# Mutating an antibody Fv against a DUF1580 protein

The target is a DUF1580 domain-containing protein from Planctomycetia: MNESPETLLPLRDAVERATGRRPGVSTVMRWCQKPNRYGIKLRSRKLGGLRLTSIQAVEEYIDRTTAAADGAAMNVSTSRQIERAHHAAMRELDEAGI

The starting Fv, with its heavy chain (HC) and light chain (LC) each numbered sequentially, is: VH: QVQLKESGPGLVAPSQSLSITCTVSGFSITNRRFHWVRQPPGKGLEWLGMMLSSDFIAYNSALKSRLSISKDNSKSQVFLKMNSLQTDDTAMYYCASRGENSWHAMGYWGQGTSVTVSS VL: DIVMTQSPSSLAMSVGQKVTMNCKSSQSVLMPLLNEDYLAWYQQKPGQSPKLLIYFASDRASGVPDRFIGSGSGTDFTLTISSVEAEDLADYFCQQGLKSPYTFGGGTKVEIK

Folding the sequences together gives this model.
């Protein structure tokens, strides 16, 4: 089983490889510098005067931002939360004698 | 060589649970979005859910009380579990993933595994 | 849920003819971060898994012939096969990838006379 480390690329190169689009430098910099309306930033690091990120970071940024825009049903459900709700539902059925 | 391969039970009795495994080769499944899609015989495609990570899972709203998606990154496997099967859950079940240049779309598809729910 | 409606449900064409099929979404599928429509088209030949043809409404996936042309924006989308070939016998599905659940259209069956 292969596990690839994150490859760091210049911002616009990483965005292009993740999305097939190459937004202007000021746009991509804003994604890194300010949280969007959902409190999410594109993770990045500075190295030698360049700001770098990864294809994975861009994919996660887009996914997290889209999920936040979709509402609570997608954003609040984790495997643990789903398991707890299932256990609670089964307990209610047992208590009702069904 | 990229391959997604579904493995499931074939025949399941009503009210039982379905477990399907998608085994992935050719790329790492860590931080990669996976989808489950089904297709009843002679009918269209129905999206069932997706998983990016344990904190990023979404399900078809009509089915979500019966569905569970999980991954084992070390085994390169993605799993679908569906409870309380009925005959109308009979379908071909596919796993799918983002391809190298497919972005939001599903560029890699498995061959599918047929599941029949019959009494 | 975003409802995806495809038309026609089926059509039959002779080799060389232009095929046009439509997909309409019940709400916009525009992704604001990229200013791209998250609309995909898939081809499914008999007995096979779906194959991606188009993403971002108009961009062809790798290896997809030039005769497959996606167009449209917002809520109204079109897949055109500019000169249909015998191998294009298939069902064609659109899908929105913007909001969960990531719904598919009902499909258009293309038959070759």
């Amino acid at each position: 089983m292969n596990e690839s480390p994150e490859t760091l690329l210049p911002l616009r190169d990483a965005v292009e490889r993740a999305t097939g689009r190459r937004p202007g430098v000021s746009t991509v910099m804003r994604w890194c510098q300010k949280p969007n309306r959902y409190g999410i930033k594109l993770r990045s690091r500075k190295l030698g005067g360049l700001r770098l990120t990864s294809i994975q970071a861009v994919e996660e940024y887009i996914d997290r931002t889209t999920a936040a825009a979709d509402g609570a049903a997608m954003n609040v459900s984790t495997s643990r939360q789903i398991e707890r709700a299932h256990h609670a539902a089964m307990r209610e059925l047992d208590e009702a004698g069904i | 060589q990229v391959q997604l391969k579904e493995s499931g039970p074939g025949l399941v009795a009503p009210s039982q649970s379905l477990s399907i495994t998608c085994t992935v080769s050719g790329f790492s499944i860590t931080n990669r979005r996976f989808h489950w899609v089904r297709q009843p015989p002679g009918k269209g495609l129905e999206w069932l859910g997706m998983m990016l990570s344990s904190d990023f899972i979404a399900y078809n709203s009509a089915l979500k009380s019966r569905l569970s998606i999980s991954k084992d990154n070390s085994k390169s496997q993605v799993f679908l579990k569906m409870n309380s099967l009925q005959t109308d859950d009979t379908a071909m079940y596919y796993c799918a993933s983002r391809g190298e240049n497919s972005w939001h779309a599903m560029g890699y598809w498995g061959q599918g595994t047929s599941v029949t729910v019959s009494s | 849920d975003i409802v995806m409606t495809q038309s026609p449900s089926s059509l039959a064409m002779s080799v060389g003819q232009k095929v046009t099929m439509n997909c309409k979404s019940s709400q916009s599928v525009l992704m604001p971060l990229l200013n791209e429509d998250y609309l995909a088209w898939y081809q499914q030949k008999p007995g096979q898994s779906p194959k991606l043809l188009i993403y971002f409404a108009s961009d062809r996936a790798s290896g997809v012939p030039d005769r497959f042309i996606g167009s449209g924006s917002g809520t109204d989308f079109t897949l055109t096969i500019s000169s249909v070939e015998a191998e294009d016998l298939a069902d064609y599905f659109c899908q929105q990838g913007l909001k969960s659940p990531y719904t598919f259209g009902g499909g258009t069956k293309v038959e070759i006379k």

All structures and changes in binding described here come from computation, not from measurement.

## Variant 1

Problem: HC R33, in CDR-H1, forms a salt bridge with target D63. What does HC R33N do?

Solution: It brings a large predicted loss, and the starting design remains the parent sequence. The variant cannot be placed reliably on the target. Asparagine probably lacks both the reach and the charge to pair with the aspartate.

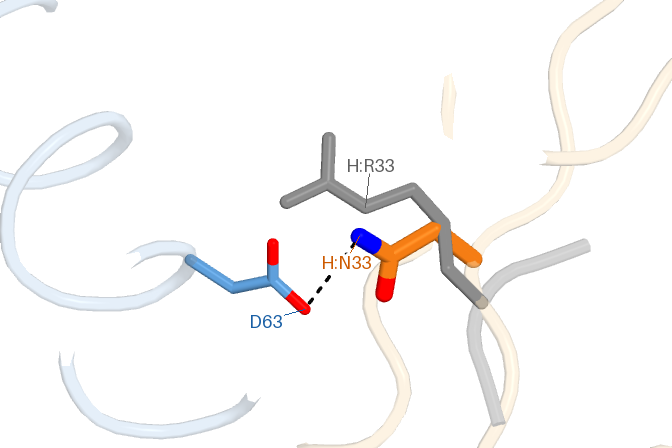
HC R33N, with the old side chain in gray, the new one in orange and target D63 in blue. Only one of the repeated predictions is pictured each time, with dashes for its possible hydrogen bonds; only those that persist from model to model count as bonds in the text.

## Variant 2

Problem: HC S28, in CDR-H1, has no consistent contact with the target. How does HC S28H fare?

Solution: Predicted binding is essentially unchanged, and the parent sequence stays. The histidine rests against target E3, but a contact so near the N-terminus may be too mobile to add much.

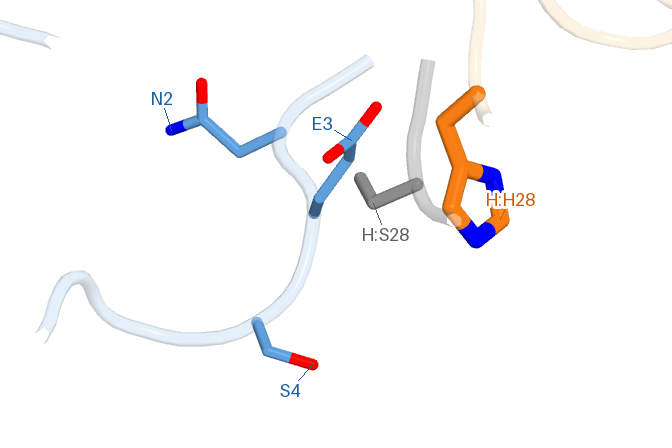
HC S28H beside target N2, E3 and S4.

## Variant 3

Problem: LC D59, in CDR-L2, makes a salt bridge with target R21. What follows from LC D59N?

Solution: A predicted loss follows, so the aspartate is kept. Asparagine only grazes target R21, and the binder shifts. Since the two side chains are similar in shape, the missing negative charge is the likely cause.

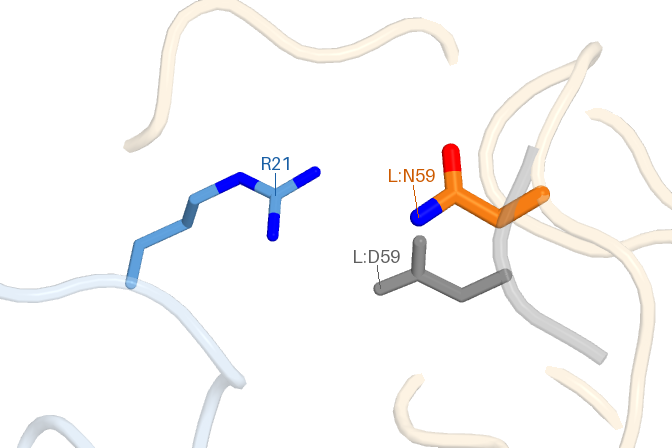
LC D59N with target R21.

## Variant 4

Problem: LC L34, in CDR-L1, lies against target T19. What is the effect of LC L34H?

Solution: The predicted loss is large, and the mutation is dropped. No dependable model of the complex emerges. A flat, polar ring may fit poorly where leucine offers a branched, nonpolar surface.

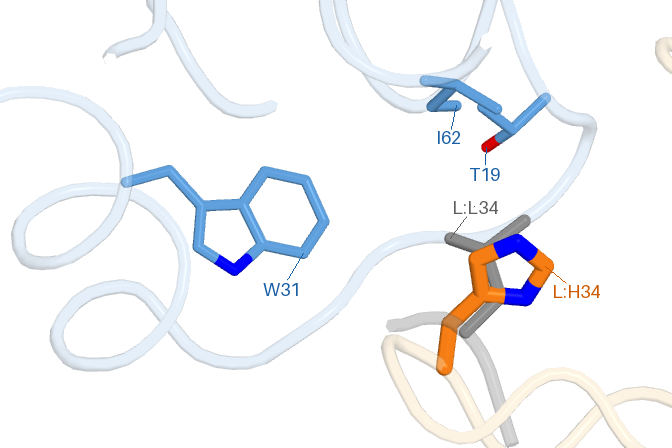
LC L34H overlaid on the parent's pose, with target T19, W31 and I62.

## Variant 5

Problem: LC E36, in CDR-L1, lies along target R21 and forms a salt bridge with it. What happens with LC E36R?

Solution: The glutamate stays, because the variant shows a large predicted loss. Its binding mode is uncertain, but reversing the charge presumably turns attraction to target R21 into repulsion.

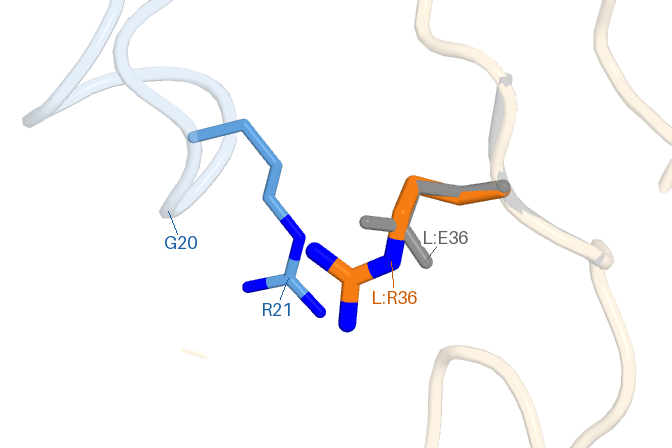
LC E36R overlaid on the parent's pose, with target G20 and R21.

## Variant 6

Problem: HC W103, in CDR-H3, covers target R17, A18, T19 and G20. How does HC W103S compare?

Solution: It is predicted to bind about as well, and the parent sequence is retained. Serine hydrogen-bonds to the backbone of target A18 through both its backbone and its side chain, and touches target E59. HC S53 also gains a hydrogen bond to target Q56. These polar contacts may offset the loss of the ring.

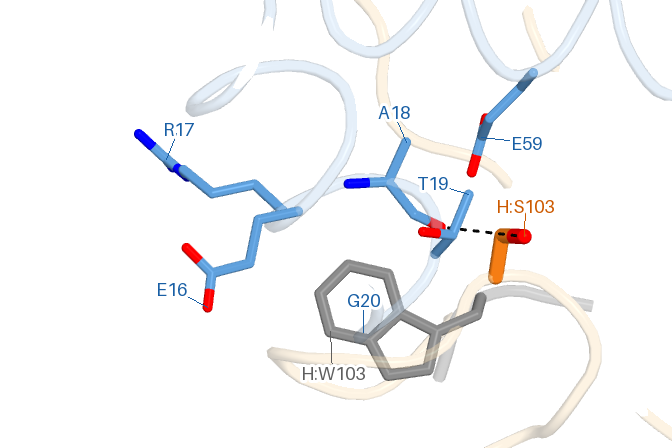
HC W103S with target E16 through G20 and E59.

## Variant 7

Problem: LC L34 contacts target T19 from CDR-L1. What does LC L34S do?

Solution: The result is a large predicted loss, so leucine remains. The complex has no trustworthy arrangement. With both small serine and bulkier histidine disfavored, the position appears to need nonpolar character.

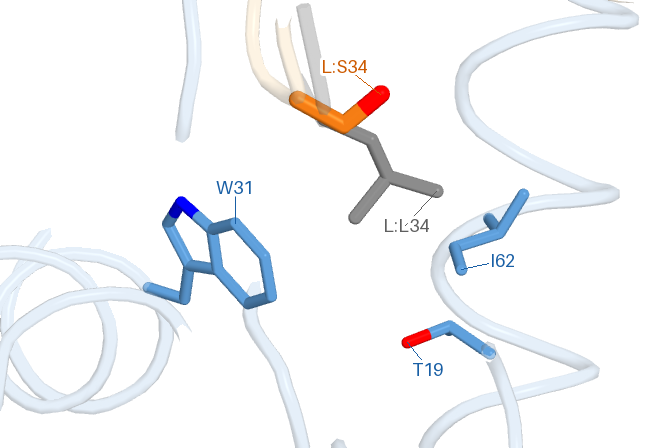
LC L34S overlaid on the parent's pose, with target T19, W31 and I62.

## Variant 8

Problem: HC R33 pairs with target D63 from CDR-H1. How does HC R33Y fare?

Solution: It suffers a large predicted loss and is set aside, with no well-defined bound structure. Tyrosine supplies bulk and a hydrogen-bonding group, so what it and asparagine both lack is probably arginine's long-reaching positive charge.

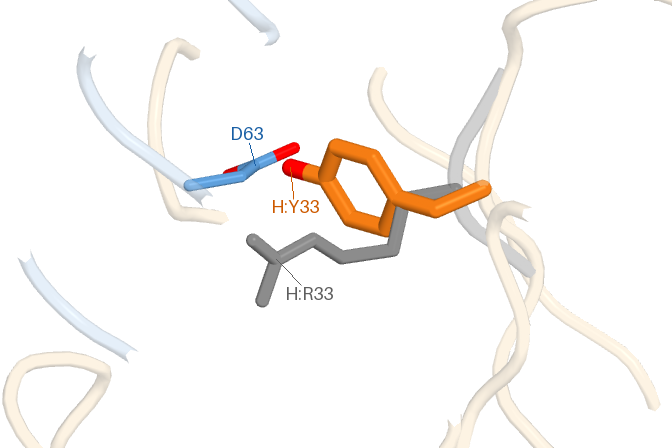
HC R33Y overlaid on the parent's pose, with target D63.

## Variant 9

Problem: HC R33 pairs with target D63. HC R98, in CDR-H3, forms a salt bridge with target E59 and a hydrogen bond to the backbone of target A18. LC F56, in CDR-L2, rests on target R21. What do HC R33I, HC R98D and LC F56W do together?

Solution: They produce a large predicted loss, and none is kept. The binder's placement is unreliable. Removing both arginines and adding an acid near target E59 and D63 plausibly spoils the charge match, though the mutations' separate effects are unknown.

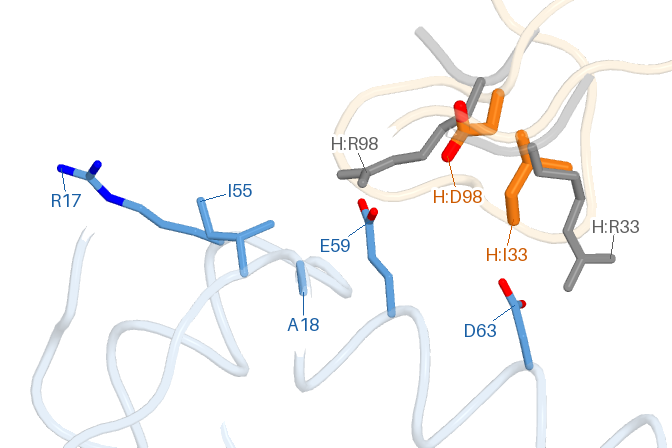
HC R98D and HC R33I overlaid on the parent's pose, with target A18, E59 and D63.

## Variant 10

Problem: HC N31, in CDR-H1, grazes target Q56 and E59. HC N101, in CDR-H3, has no stable target contact, and LC S100, in CDR-L3, brushes target D70. What comes of combining HC N31G, HC N101Y and LC S100T?

Solution: A predicted gain makes this the new parent sequence. HC Y101 lies against target E16, R17 and G20, LC T100 hydrogen-bonds to target N75, and HC G31 lightly touches target P5 and Q56.

The binder also shifts. HC R32 reaches target P5 and the backbone of E3, HC R98 settles against target A18, and HC W103 leaves target R17 and G20. The added contacts probably help, but no single mutation can be credited.

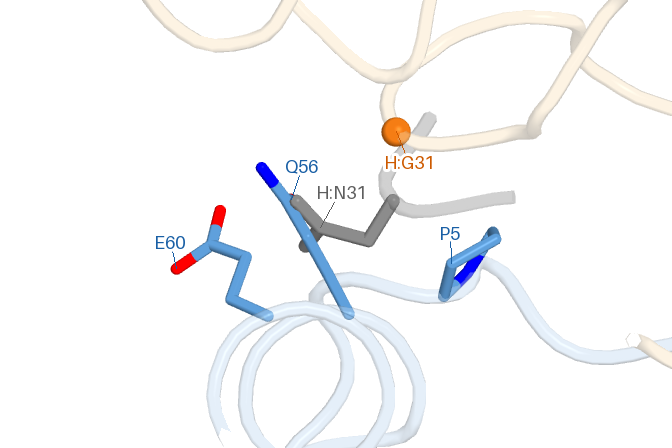
HC N31G with target P5, Q56 and E60.

## Variant 11

Problem: HC W103, in CDR-H3, now contacts target A18, T19, E59, I62 and D63. What is the effect of HC W103Y?

Solution: The mutation gives a predicted gain and joins the parent sequence. Tyrosine sits against target T19, E59 and I62, while HC F56 picks up target M74. Given that serine is tolerated in the starting design, this partly polar site may reward a hydroxyl, which tyrosine combines with a ring for packing.

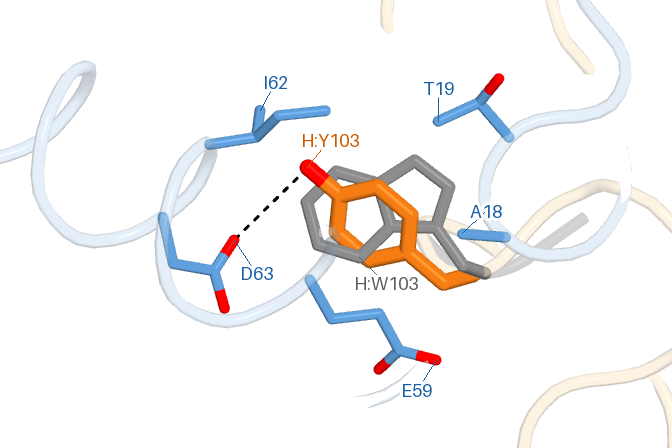
HC W103Y among target A18, T19, E59, I62 and D63.

## Variant 12

Problem: HC M50, in CDR-H2, makes only glancing contact with target D63 and M74. How does HC M50I compare?

Solution: There is a predicted loss, so methionine stays. Isoleucine makes no lasting target contact. HC L52 trades target Q56 for M74, and HC S53 gains hydrogen bonds to target Q56 and E59, but HC T30 loses target E6 and HC F56 loses target E60. Branching near the backbone may reshape the loop, although these mixed changes do not clearly explain the result.

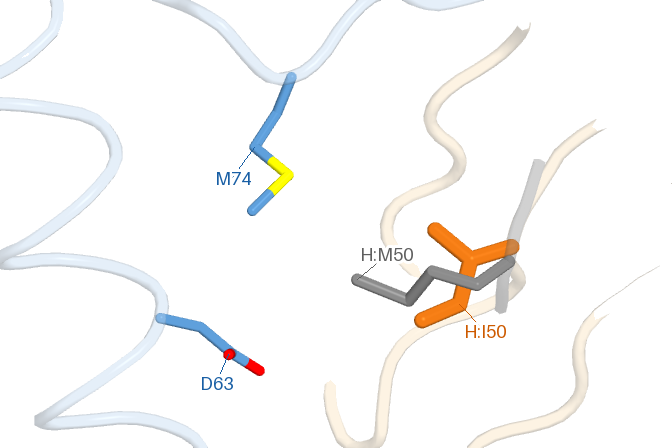
HC M50I with target D63 and M74.

## Variant 13

Problem: HC E100, in CDR-H3, has no regular target partner. LC L33, in CDR-L1, nestles among target W31, Y61, I62 and T65, and LC F56 meets target T19 and R21. What happens with HC E100K, LC L33Q and LC F56D?

Solution: The combination is discarded after a large predicted loss, and its bound position is unresolved. Both LC mutations replace nonpolar packing with polar groups, which is a plausible cause, but the HC charge reversal could also contribute.

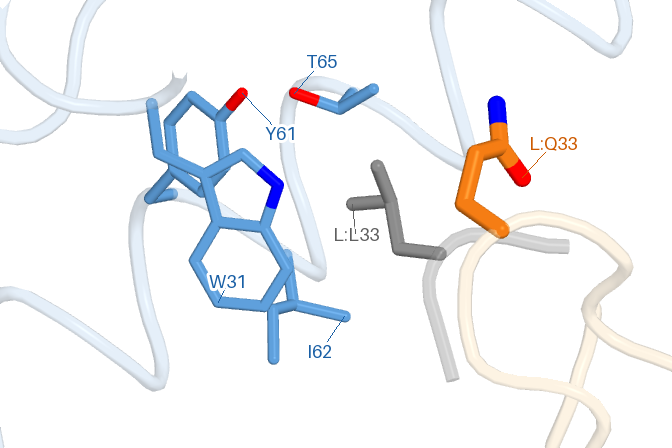
LC L33Q overlaid on the parent's pose, with target W31, Y61, I62 and T65.

## Variant 14

Problem: HC R98, in CDR-H3, hydrogen-bonds to the backbone of target R17 and A18, rests on the latter and forms a salt bridge with target E59. What does HC R98T do?

Solution: It causes a large predicted loss, and arginine is retained. Threonine has no steady hold on the target, and HC Y101 loses its backbone hydrogen bond with target G20. A short, neutral side chain probably cannot link the target's backbone carbonyls and glutamate as arginine does.

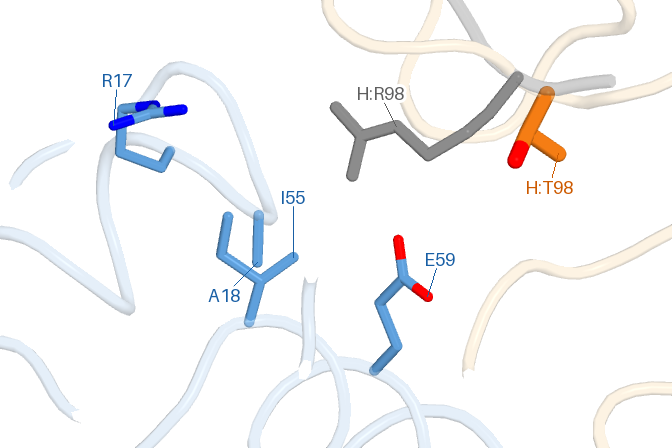
HC R98T with target R17, A18, I55 and E59.

## Variant 15

Problem: LC M31, in CDR-L1, leans on target I62. What follows from LC M31Q?

Solution: The outcome is a predicted gain, and the mutation is carried forward. Glutamine keeps the contact with target I62 and adds a hydrogen bond to target T66. Elsewhere, the backbone of HC D55 gains a hydrogen bond to target R64. Glutamine's similar length likely preserves packing while its amide suits the neighboring threonine.

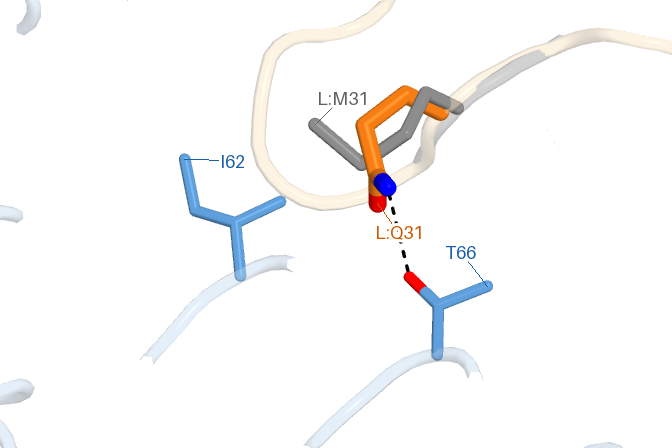
LC M31Q with target I62 and T66.

## Variant 16

Problem: HC S54, in CDR-H2, makes no persistent target contact. How does HC S54D fare?

Solution: The prediction is about level, so the parent sequence stands. Aspartate skims target S77, T78 and S79, and the bond from HC D55 to target R64 disappears. The new charge seems to find no useful partner.

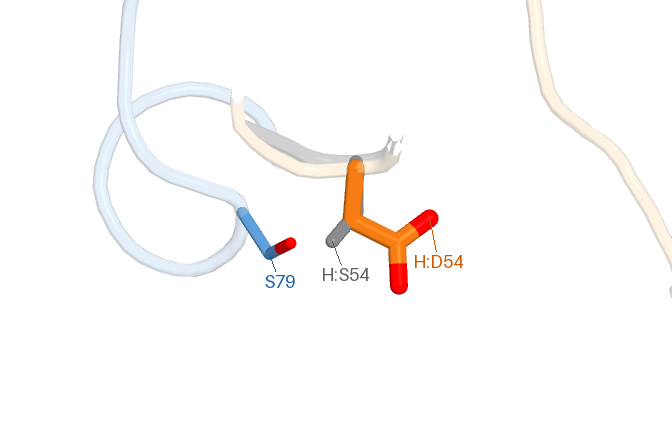
HC S54D near target S79, with the parent overlaid on the variant's pose.

## Variant 17

Problem: HC R33 now forms salt bridges with target E59 and D63. HC S102, in CDR-H3, touches target T19 and hydrogen-bonds to its backbone. LC Q31 contacts target I62 and hydrogen-bonds to target T66. What do HC R33K, HC S102D and LC Q31I do together?

Solution: A large predicted loss leaves the parent sequence in place. HC K33 pairs only with target D63, HC D102 has no consistent contact, and LC I31 scarcely reaches target I62 and T66. Nearby, HC I57 and Y101 gain contacts while HC T30, L52 and D55 lose some. Each mutation removes a polar interaction, so any or all may be responsible.

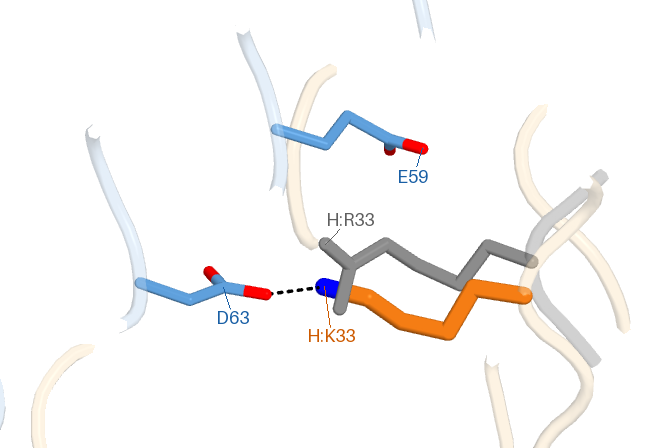
HC R33K with target E59 and D63.

## What the target wants

The best design overall is variant 15: VH: QVQLKESGPGLVAPSQSLSITCTVSGFSITGRRFHWVRQPPGKGLEWLGMMLSSDFIAYNSALKSRLSISKDNSKSQVFLKMNSLQTDDTAMYYCASRGEYSYHAMGYWGQGTSVTVSS VL: DIVMTQSPSSLAMSVGQKVTMNCKSSQSVLQPLLNEDYLAWYQQKPGQSPKLLIYFASDRASGVPDRFIGSGSGTDFTLTISSVEAEDLADYFCQQGLKTPYTFGGGTKVEIK

It carries HC N31G, N101Y and W103Y with LC M31Q and S100T. It shows a large predicted gain over the start, and its interface is modelled with confidence.

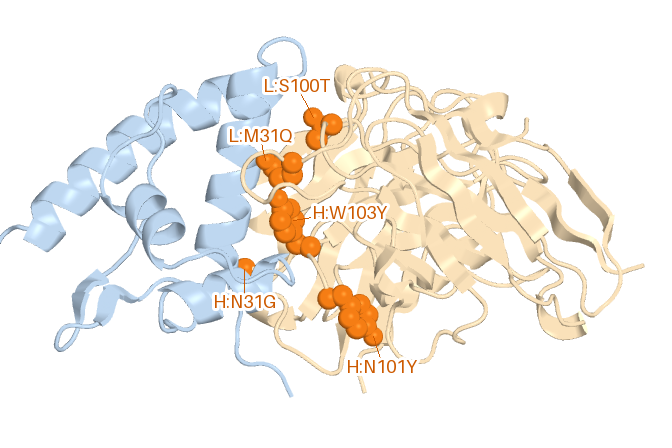
The final complex, with the target in pale blue, the binder in pale orange and side chains that differ from the start as orange spheres.

The predictions favor matched charges on both chains. Arginines at HC 33 and 98 face target E59 and D63, and HC R98 also holds the target backbone at R17 and A18. Acidic side chains at LC 36 and 59 pair with target R21.

For packing, they favor leucine at LC 34 against target T19, and tyrosine at HC 103, which in the final model also hydrogen-bonds to target D63. Glutamine at LC 31 joins packing on target I62 to a hydrogen bond with target T66. A nonpolar LC L33 and aromatic LC F56 and HC Y101 also look useful, though the evidence comes only from combined mutations.

The predictions disfavor neutralizing or reversing the paired charges, placing polar residues at LC 34, and putting isoleucine at HC 50. Added contacts at the rim, from HC 28 or 54, appear to offer little. The favored binder keeps its salt bridges and nonpolar contacts, and adds hydrogen bonds where packing can be preserved.